Client: The target is a cystatin domain-containing protein from Eumetazoa: MLRGGIGEVKPATPEVQELCNQLKADAEKHSGENYDEFVALEYKTQVVAGTNYFIKVCVGSESYIHLRVYQPLPHTKQPPQLSSCQMSKAKHDEISYF

The starting binder is this nanobody: QVQLVESGGGLVQAGGSLRLSCAASGSIFNIVAMGWYRQAPGKQRELVAAIYDDGSTLYADSVKGRFTISRDNAKNTVYLQMNSLKPGDTAVYYCNLMQIPNKRAYFYWGQGTQVTVSS

Predicted structure:
């Protein structure tokens, strides 16, 4: 697996939080949980035909998950998609390719 | 309501230095990150540097080794020391703050300060 395509970590933005909000239900389905807190903290991106987002999300006190989200190019008018989810992450776990 | 006030911008010759400051005031609770972004004419705004609540820092590749971000927790102030400035560093620099007072993320931006680096 080549790891050189992932960008630098960046603090969350309102736009990244909105991506998370759109995919919250999908993440809950994957984990079997109902999240009261779903706050993006930081993320990395990877340029593809569109953008892959790798997002660290706080889901409660001392509870973190990482989301992989695919955002298609705007002209396709396709919604973002939850590609993968990593559960049981720690606050300081580095966001990596998955 | 949170207010961010930037200062320290200006005109400087290439190779010179500037120090930007950004003071946060108002309803400050649980700051997760403070940072600096910049936007040059005709370009998208880009992250320059950030400092997180655990003290860890992040720098854009273009400024690594030249810029240093730091914070003064007592003053809710973040600083950007910019050394070895290049004409390509010319931009409006924006301070940013993210906090989570009650399980919701809030994002705040300053009005920006102009940095101009002459050759």
């Amino acid at each position: 697996m080549l790891r050189g395509g992932i960008g630098e970590v960046k603090p969350a933005t309102p736009e990244v939080q909105e991506l998370c909000n759109q995919l919250k239900a999908d993440a809950e389905k994957h984990s079997g949980e109902n999240y009261d807190e779903f706050v993006a903290l930081e993320y990395k991106t990877q340029v593809v035909a569109g953008t892959n987002y790798f997002i660290k999300v706080c889901v409660g006190s001392e509870s973190y998950i990482h989301l992989r989200v695919y955002q298609p190019l705007p002209h396709t008018k396709q919604p973002p998609q939850l590609s993968s989810c990593q559960m049981s992450k720690a606050k300081h776990d580095e966001i990596s390719y998955f | 309501q949170v207010q961010l006030v930037e200062s320290g911008g200006g005109l400087v010759q290439a190779g010179g230095s500037l120090r930007l400051s950004c003071a946060a005031s108002g309803s400050i609770f649980n700051i997760v990150a403070m940072g600096w972004y910049r936007q040059a004419p005709g370009k998208q705004r880009e992250l320059v540097a950030a400092i997180y609540d655990d003290g860890s820092t992040l720098y854009a590749d273009s400024v690594k080794g030249r810029f240093t971000i730091s914070r003064d927790n007592a003053k809710n102030t973040v600083y950007l020391q910019m050394n070895s400035l290049k004409p390509g560093d010319t931009a409006v620099y924006y301070c940013n703050l993210m906090q989570i007072p009650n399980k919701r993320a809030y994002f705040y931006w300053g009005q920006g300060t102009q940095v101009t680096v002459s050759s």

How does it sit?

Consultant: Numbering each chain sequentially, the binder's framework Leu47 and CDR2 residues Ala50, Tyr52 and Leu58 cover the target loop from Val9 to Pro11. CDR3 continues along that loop to Pro14 and reaches target Asp36, Glu37 and the strand carrying Val39 and Leu41. All structures and binding effects here are computed, so confirming them would take experiments.

Client: The first candidate is Y52I/K103Y/A105F. Binder Tyr52 rests on target Pro11, Lys103 forms a salt bridge with target Asp36 and touches Glu37, and Ala105 grazes target Gln17 and Val39. What happens?

Consultant: Predicted binding is far weaker, with no reliable placement. Losing the charge pair or crowding the interface with rings could be responsible, but the mutations are not separated.

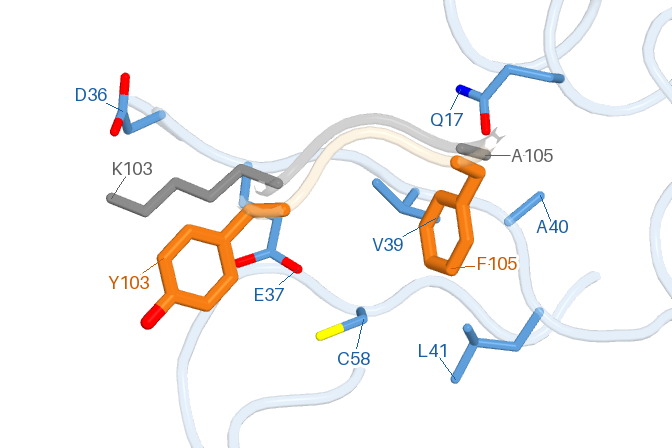
A105F and K103Y are overlaid on the starting pose near target Gln17, Asp36, Glu37 and Val39, with old side chains gray, new ones orange and target residues blue. Each close-up shows one of several predicted models, with close polar atoms joined by dashes; a bond that most other predictions lack is treated as absent in the text.

Client: What about D54E/Y59N/K103R? Binder Asp54 hydrogen-bonds to target His92, Tyr59 brushes target Glu8, and Lys103 pairs with target Asp36.

Consultant: This is a poorer predicted binder than the start, and its pose is uncertain. Both charges are preserved, so side-chain shape or the lost tyrosine may matter.

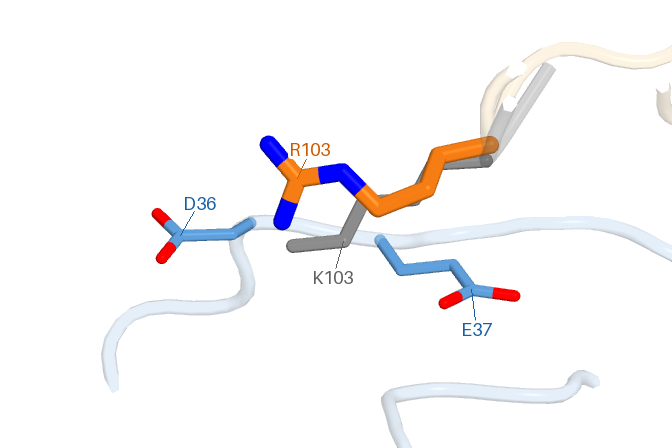
K103R is shown beside target Asp36 and Glu37.

Client: And F107R alone? In CDR3, Phe107 lies against target Ala12, Thr13 and Pro14.

Consultant: Predicted affinity falls sharply, and no dependable pose emerges. A flexible, charged side chain probably substitutes badly for a ring against this largely nonpolar patch.

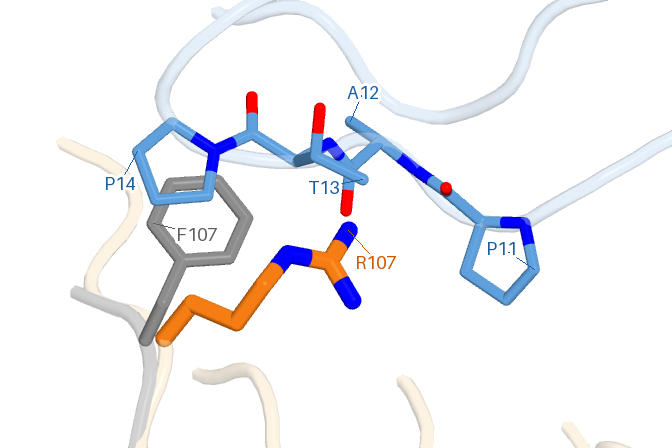
F107R is overlaid on the starting pose beside target Ala12, Thr13 and Pro14.

Client: Y52F/Y59S/F107A changes three binder aromatics, which meet target Pro11, Glu8 (lightly) and Ala12 through Pro14, respectively. How does it fare?

Consultant: It is far less likely to bind, by the model, and cannot be placed with confidence. Removing the ring at 107 is a plausible cause, though the other mutations may contribute.

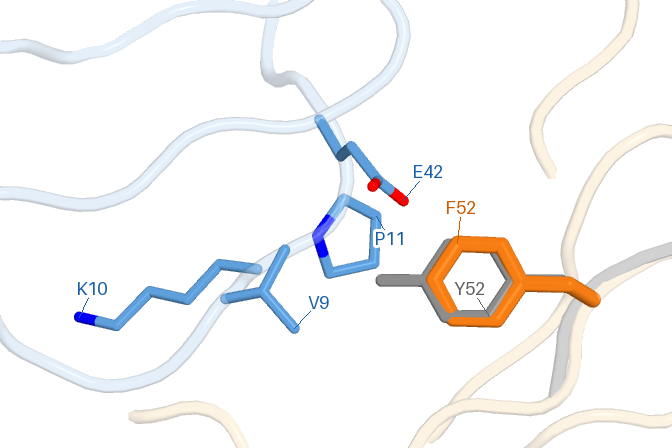
Y52F is overlaid on the starting pose near target Lys10, Pro11 and Glu42.

Client: What does A33N do? Ala33, in CDR1, only skims target Pro11.

Consultant: Predicted binding is much stronger, making this the running best. Asn33 also just skims the proline, while binder Tyr52 and Asp54 lose their packing on target Pro11 and His92. These contacts do not explain the gain.

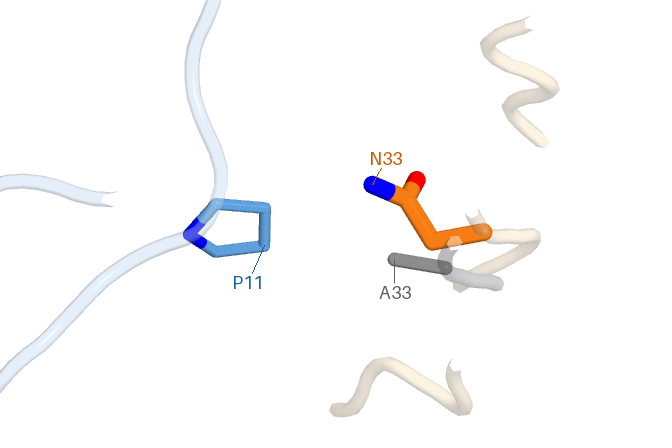
A33N is shown next to target Pro11.

Client: Keeping Asn33, what about F29S/L58M/F107W? Binder Phe29 has no steady target contact, Leu58 covers target Val9 through Pro11, and Phe107 here meets target Ala12 through Pro14, plus Gln17.

Consultant: Predicted affinity rises, and all three mutations join the running best. Trp107 keeps the ring's contacts and adds a hydrogen bond to the target's Ala12 backbone, as its indole NH allows. Met58 retains the loop contacts and reaches target Glu42, while Ser29 makes no steady contact. Either added interaction could help, but neither is isolated.

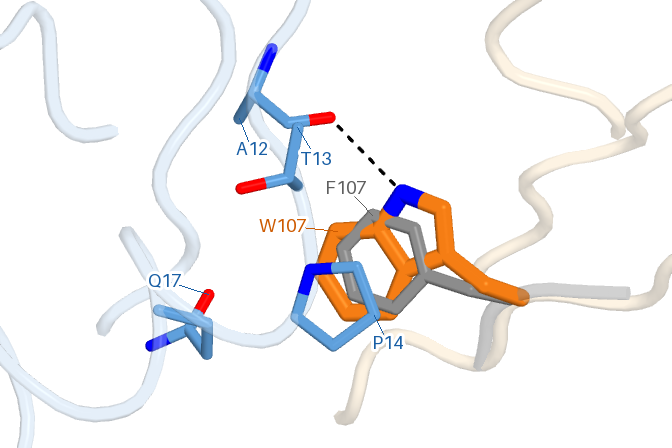
F107W is shown with target Ala12, Thr13, Pro14 and Gln17.

Client: Next is Y52W. In the running best, Tyr52 rests on target Pro11 and hydrogen-bonds to the backbone of target Leu41.

Consultant: Predicted affinity is about unchanged, so tyrosine stays. Trp52 presses against both residues without the hydrogen bond, perhaps an even trade of polar bonding for surface coverage.

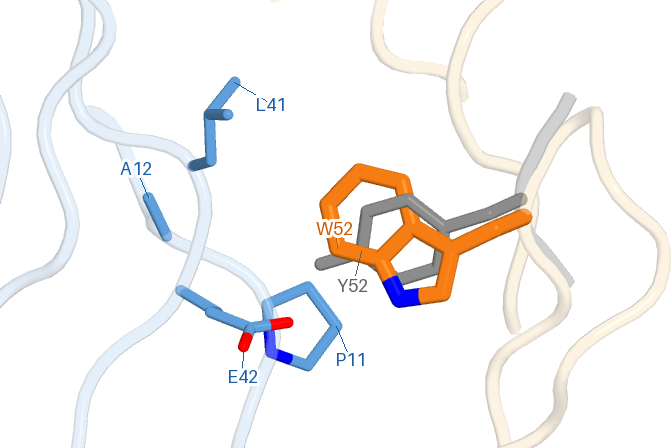
Y52W is shown among target Pro11, Ala12, Leu41 and Glu42.

Client: How about V32E/I100N/W107M? Binder Val32 grazes target Leu41, Ile100 sits on target Val39, and Trp107 holds the patch around target Ala12.

Consultant: The combination is predicted to destabilize the complex. The binder shifts: Glu32 meets target Leu41, Asn100 keeps target Val39 and hydrogen-bonds to Gln17, and Met107 retains only target Thr13 and Pro14. Binder Asp54 and Asp61 gain bonds to target Lys91 and Glu8, but Leu47 leaves target Lys10 and Lys103 leaves target Asp36 and Glu37. The losses apparently outweigh the gains.

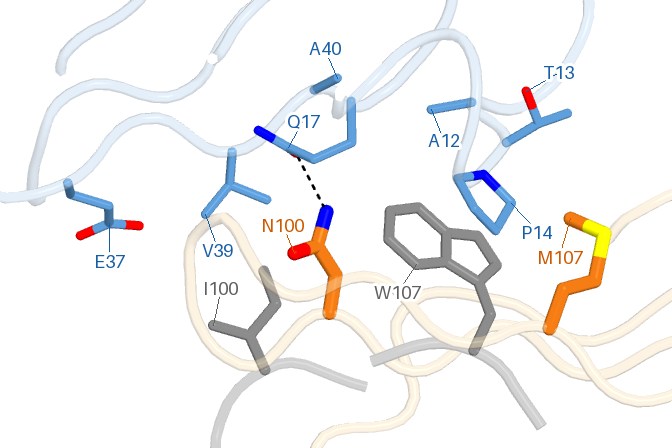
W107M and I100N are shown near target Ala12, Pro14, Gln17 and Val39.

Client: And M58V/I100L/K103I? Binder Met58 spans target Val9 through Pro11 and Glu42, Ile100 touches target Val39, and Lys103 pairs with target Asp36.

Consultant: It is a comparable predicted binder, and the running best stands. Val58 hardly reaches the loop, Leu100 keeps target Val39, and Ile103 touches target Asp36 and Glu37 without a charge pair. Binder Tyr52 switches its hydrogen bond to target Glu42. The salt bridge seems dispensable, at least in this combination.

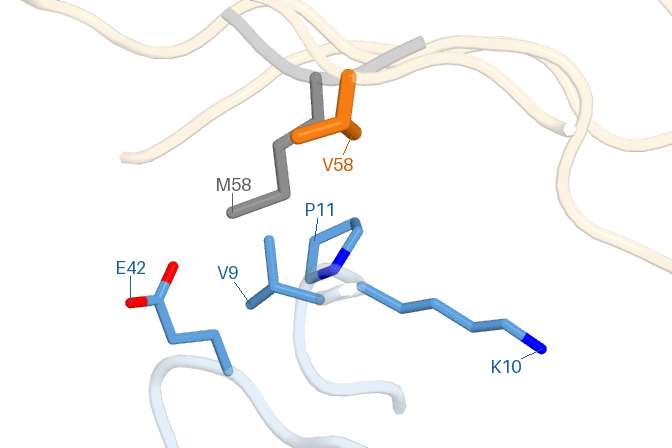
M58V is shown with target Val9, Lys10, Pro11 and Glu42.

Client: What of M98I? In the running best, CDR3's Met98 lightly touches target Val39 and Ala40.

Consultant: Predicted affinity falls steeply. Ile98 only brushes target Ala12, and such faint contacts explain little. Methionine's flexible, unbranched chain may support the shape of CDR3.

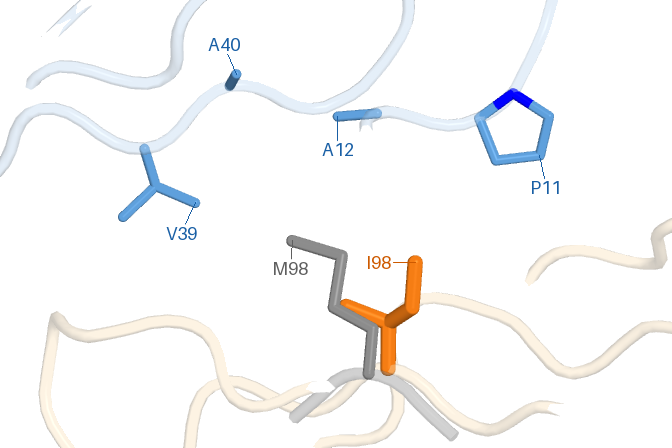
M98I is shown near target Pro11, Ala12, Val39 and Ala40.

Client: Then D54N/M98L/I100V? Binder Asp54 now grazes target His92, Met98 skims target Val39 and Ala40, and Ile100 rests on that same valine.

Consultant: This is a much poorer predicted binder. Asn54 and Val100 preserve their positions' contacts, but Leu98 has no steady partner and binder Met58 loses target Glu42. Given M98I, replacing Met98 is a reasonable suspect.

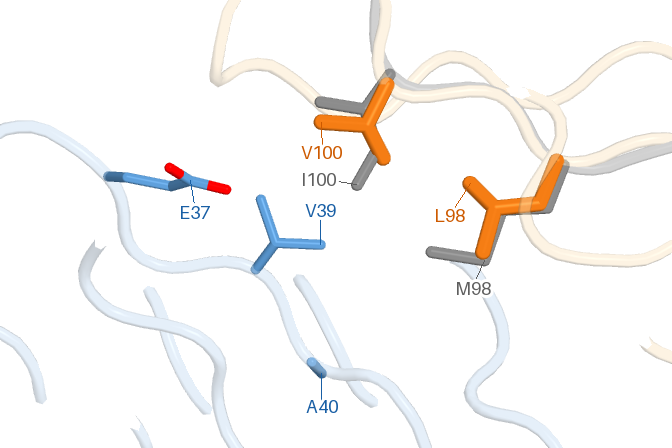
I100V and M98L are shown beside target Glu37, Val39 and Ala40.

Client: How does N33V/D54I/I100F compare? Binder Asn33 and Asp54 brush target Pro11 and His92, and Ile100 meets target Val39.

Consultant: By the model, it is far less likely to bind, with no trustworthy pose. Losing Asn33 may undo its benefit, although the other two mutations could also hurt.

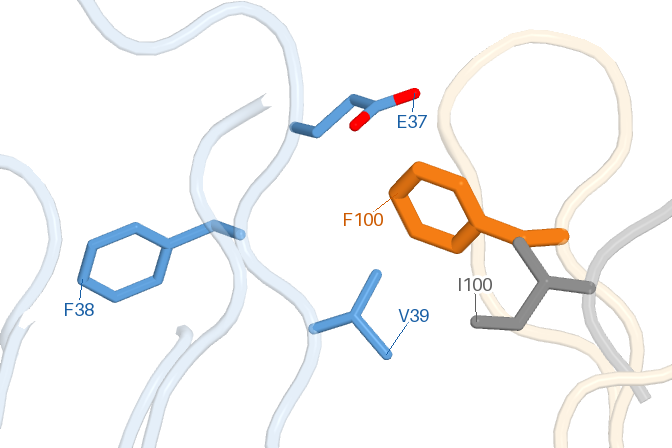
I100F is shown with target Glu37, Phe38 and Val39.

Client: What about W107E? Binder Trp107 bonds to the target's Ala12 backbone and covers Ala12 through Pro14, plus Gln17.

Consultant: It is predicted to destabilize the complex greatly. Glu107 packs only against target Pro14 and lies near target Glu15, suggesting charge repulsion. The pose shifts, so binder Val32, Asn33 and Tyr52 gain contacts with target Val39, Ala12 and Leu41, respectively, while Leu47 loses target Lys10 and Lys103 loses target Asp36 and Glu37.

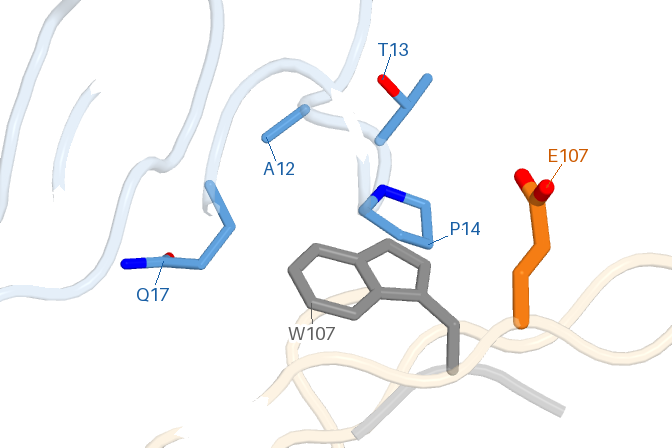
W107E is shown against target Ala12, Thr13, Pro14 and Gln17.

Client: And W107V, replacing the same ring and its backbone hydrogen bond?

Consultant: Predicted binding is far weaker, and the placement is unresolved. Hydrophobic character alone seems insufficient here.

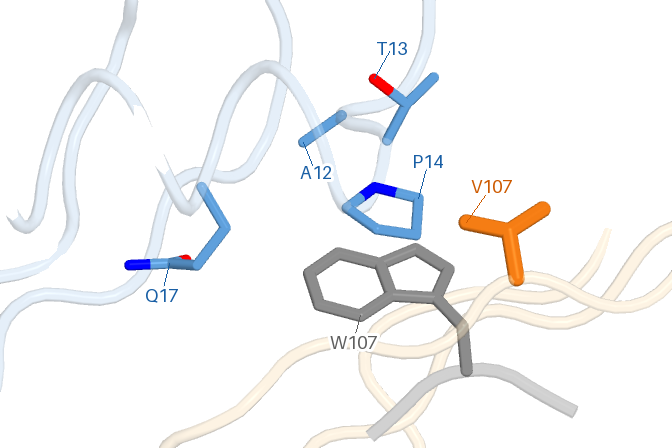
W107V is shown beside target Ala12, Thr13, Pro14 and Gln17.

Client: What if W107I puts isoleucine where tryptophan covers that patch?

Consultant: Predicted affinity falls. Ile107 keeps only target Pro14. The shifted binder gains packing on target Val39 and Leu41 and a salt bridge to Lys91, but its Leu47 and Lys103 lose the same contacts as with W107E. A branched chain probably fits this surface less well than a flat ring.

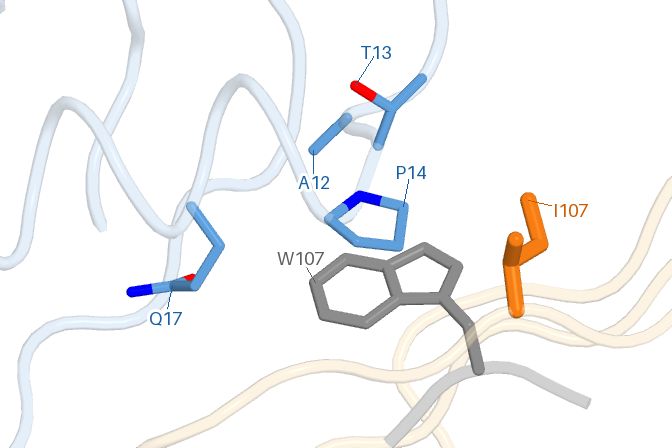
W107I is shown near target Ala12, Thr13, Pro14 and Gln17.

Client: How does W107S fare, with serine replacing the ring that lies along target Ala12 through Pro14?

Consultant: Predicted binding is about level with the running best, which stays. Ser107 touches only target Pro14, and the pose shifts with the same gains and losses elsewhere as W107E, including binder Asn33's hydrogen bond to the target's Ala12 backbone. Small, neutral serine may permit this alternative fit without glutamate's repulsion or the awkward bulk of valine, isoleucine or methionine.

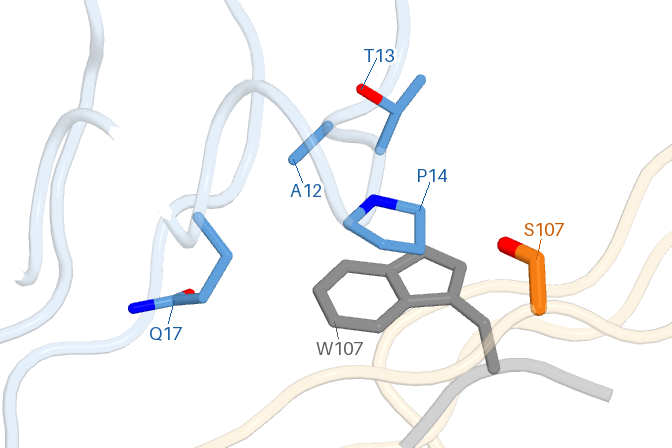
W107S is shown with target Ala12, Thr13, Pro14 and Gln17.

Client: Which design is best overall?

Consultant: F29S/A33N/L58M/F107W is a far better predicted binder than the start, with a confidently modelled interface: QVQLVESGGGLVQAGGSLRLSCAASGSISNIVNMGWYRQAPGKQRELVAAIYDDGSTMYADSVKGRFTISRDNAKNTVYLQMNSLKPGDTAVYYCNLMQIPNKRAYWYWGQGTQVTVSS

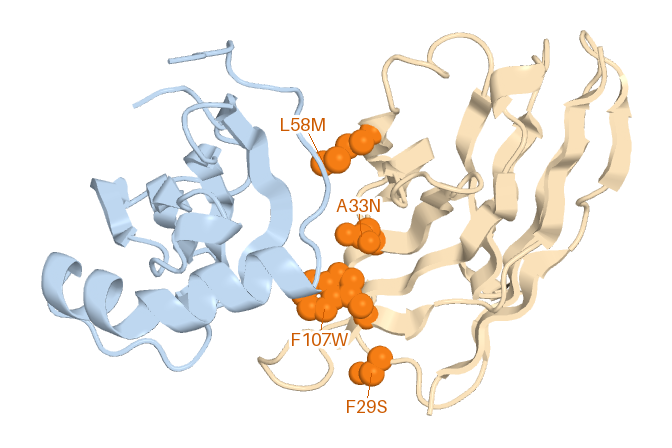
The whole complex shows the target in pale blue and the binder in pale orange, with F29S/A33N/L58M/F107W as orange spheres.

Client: So what does this target want from a binder?

Consultant: The predictions favor covering target Val9 through Pro14 with binder Leu47, an aromatic at 52, Met58 and Trp107, whose ring offers both packing and a hydrogen bond. They favor an aliphatic residue at 100 against target Val39, and Asn33 and Met98 despite their faint contacts. Binder Lys103 pairs with target Asp36, though it and Met58 appear replaceable in combination. The predictions argue against branched residues at 98 and against charged or aliphatic replacements at 107, where serine is tolerated in a shifted pose.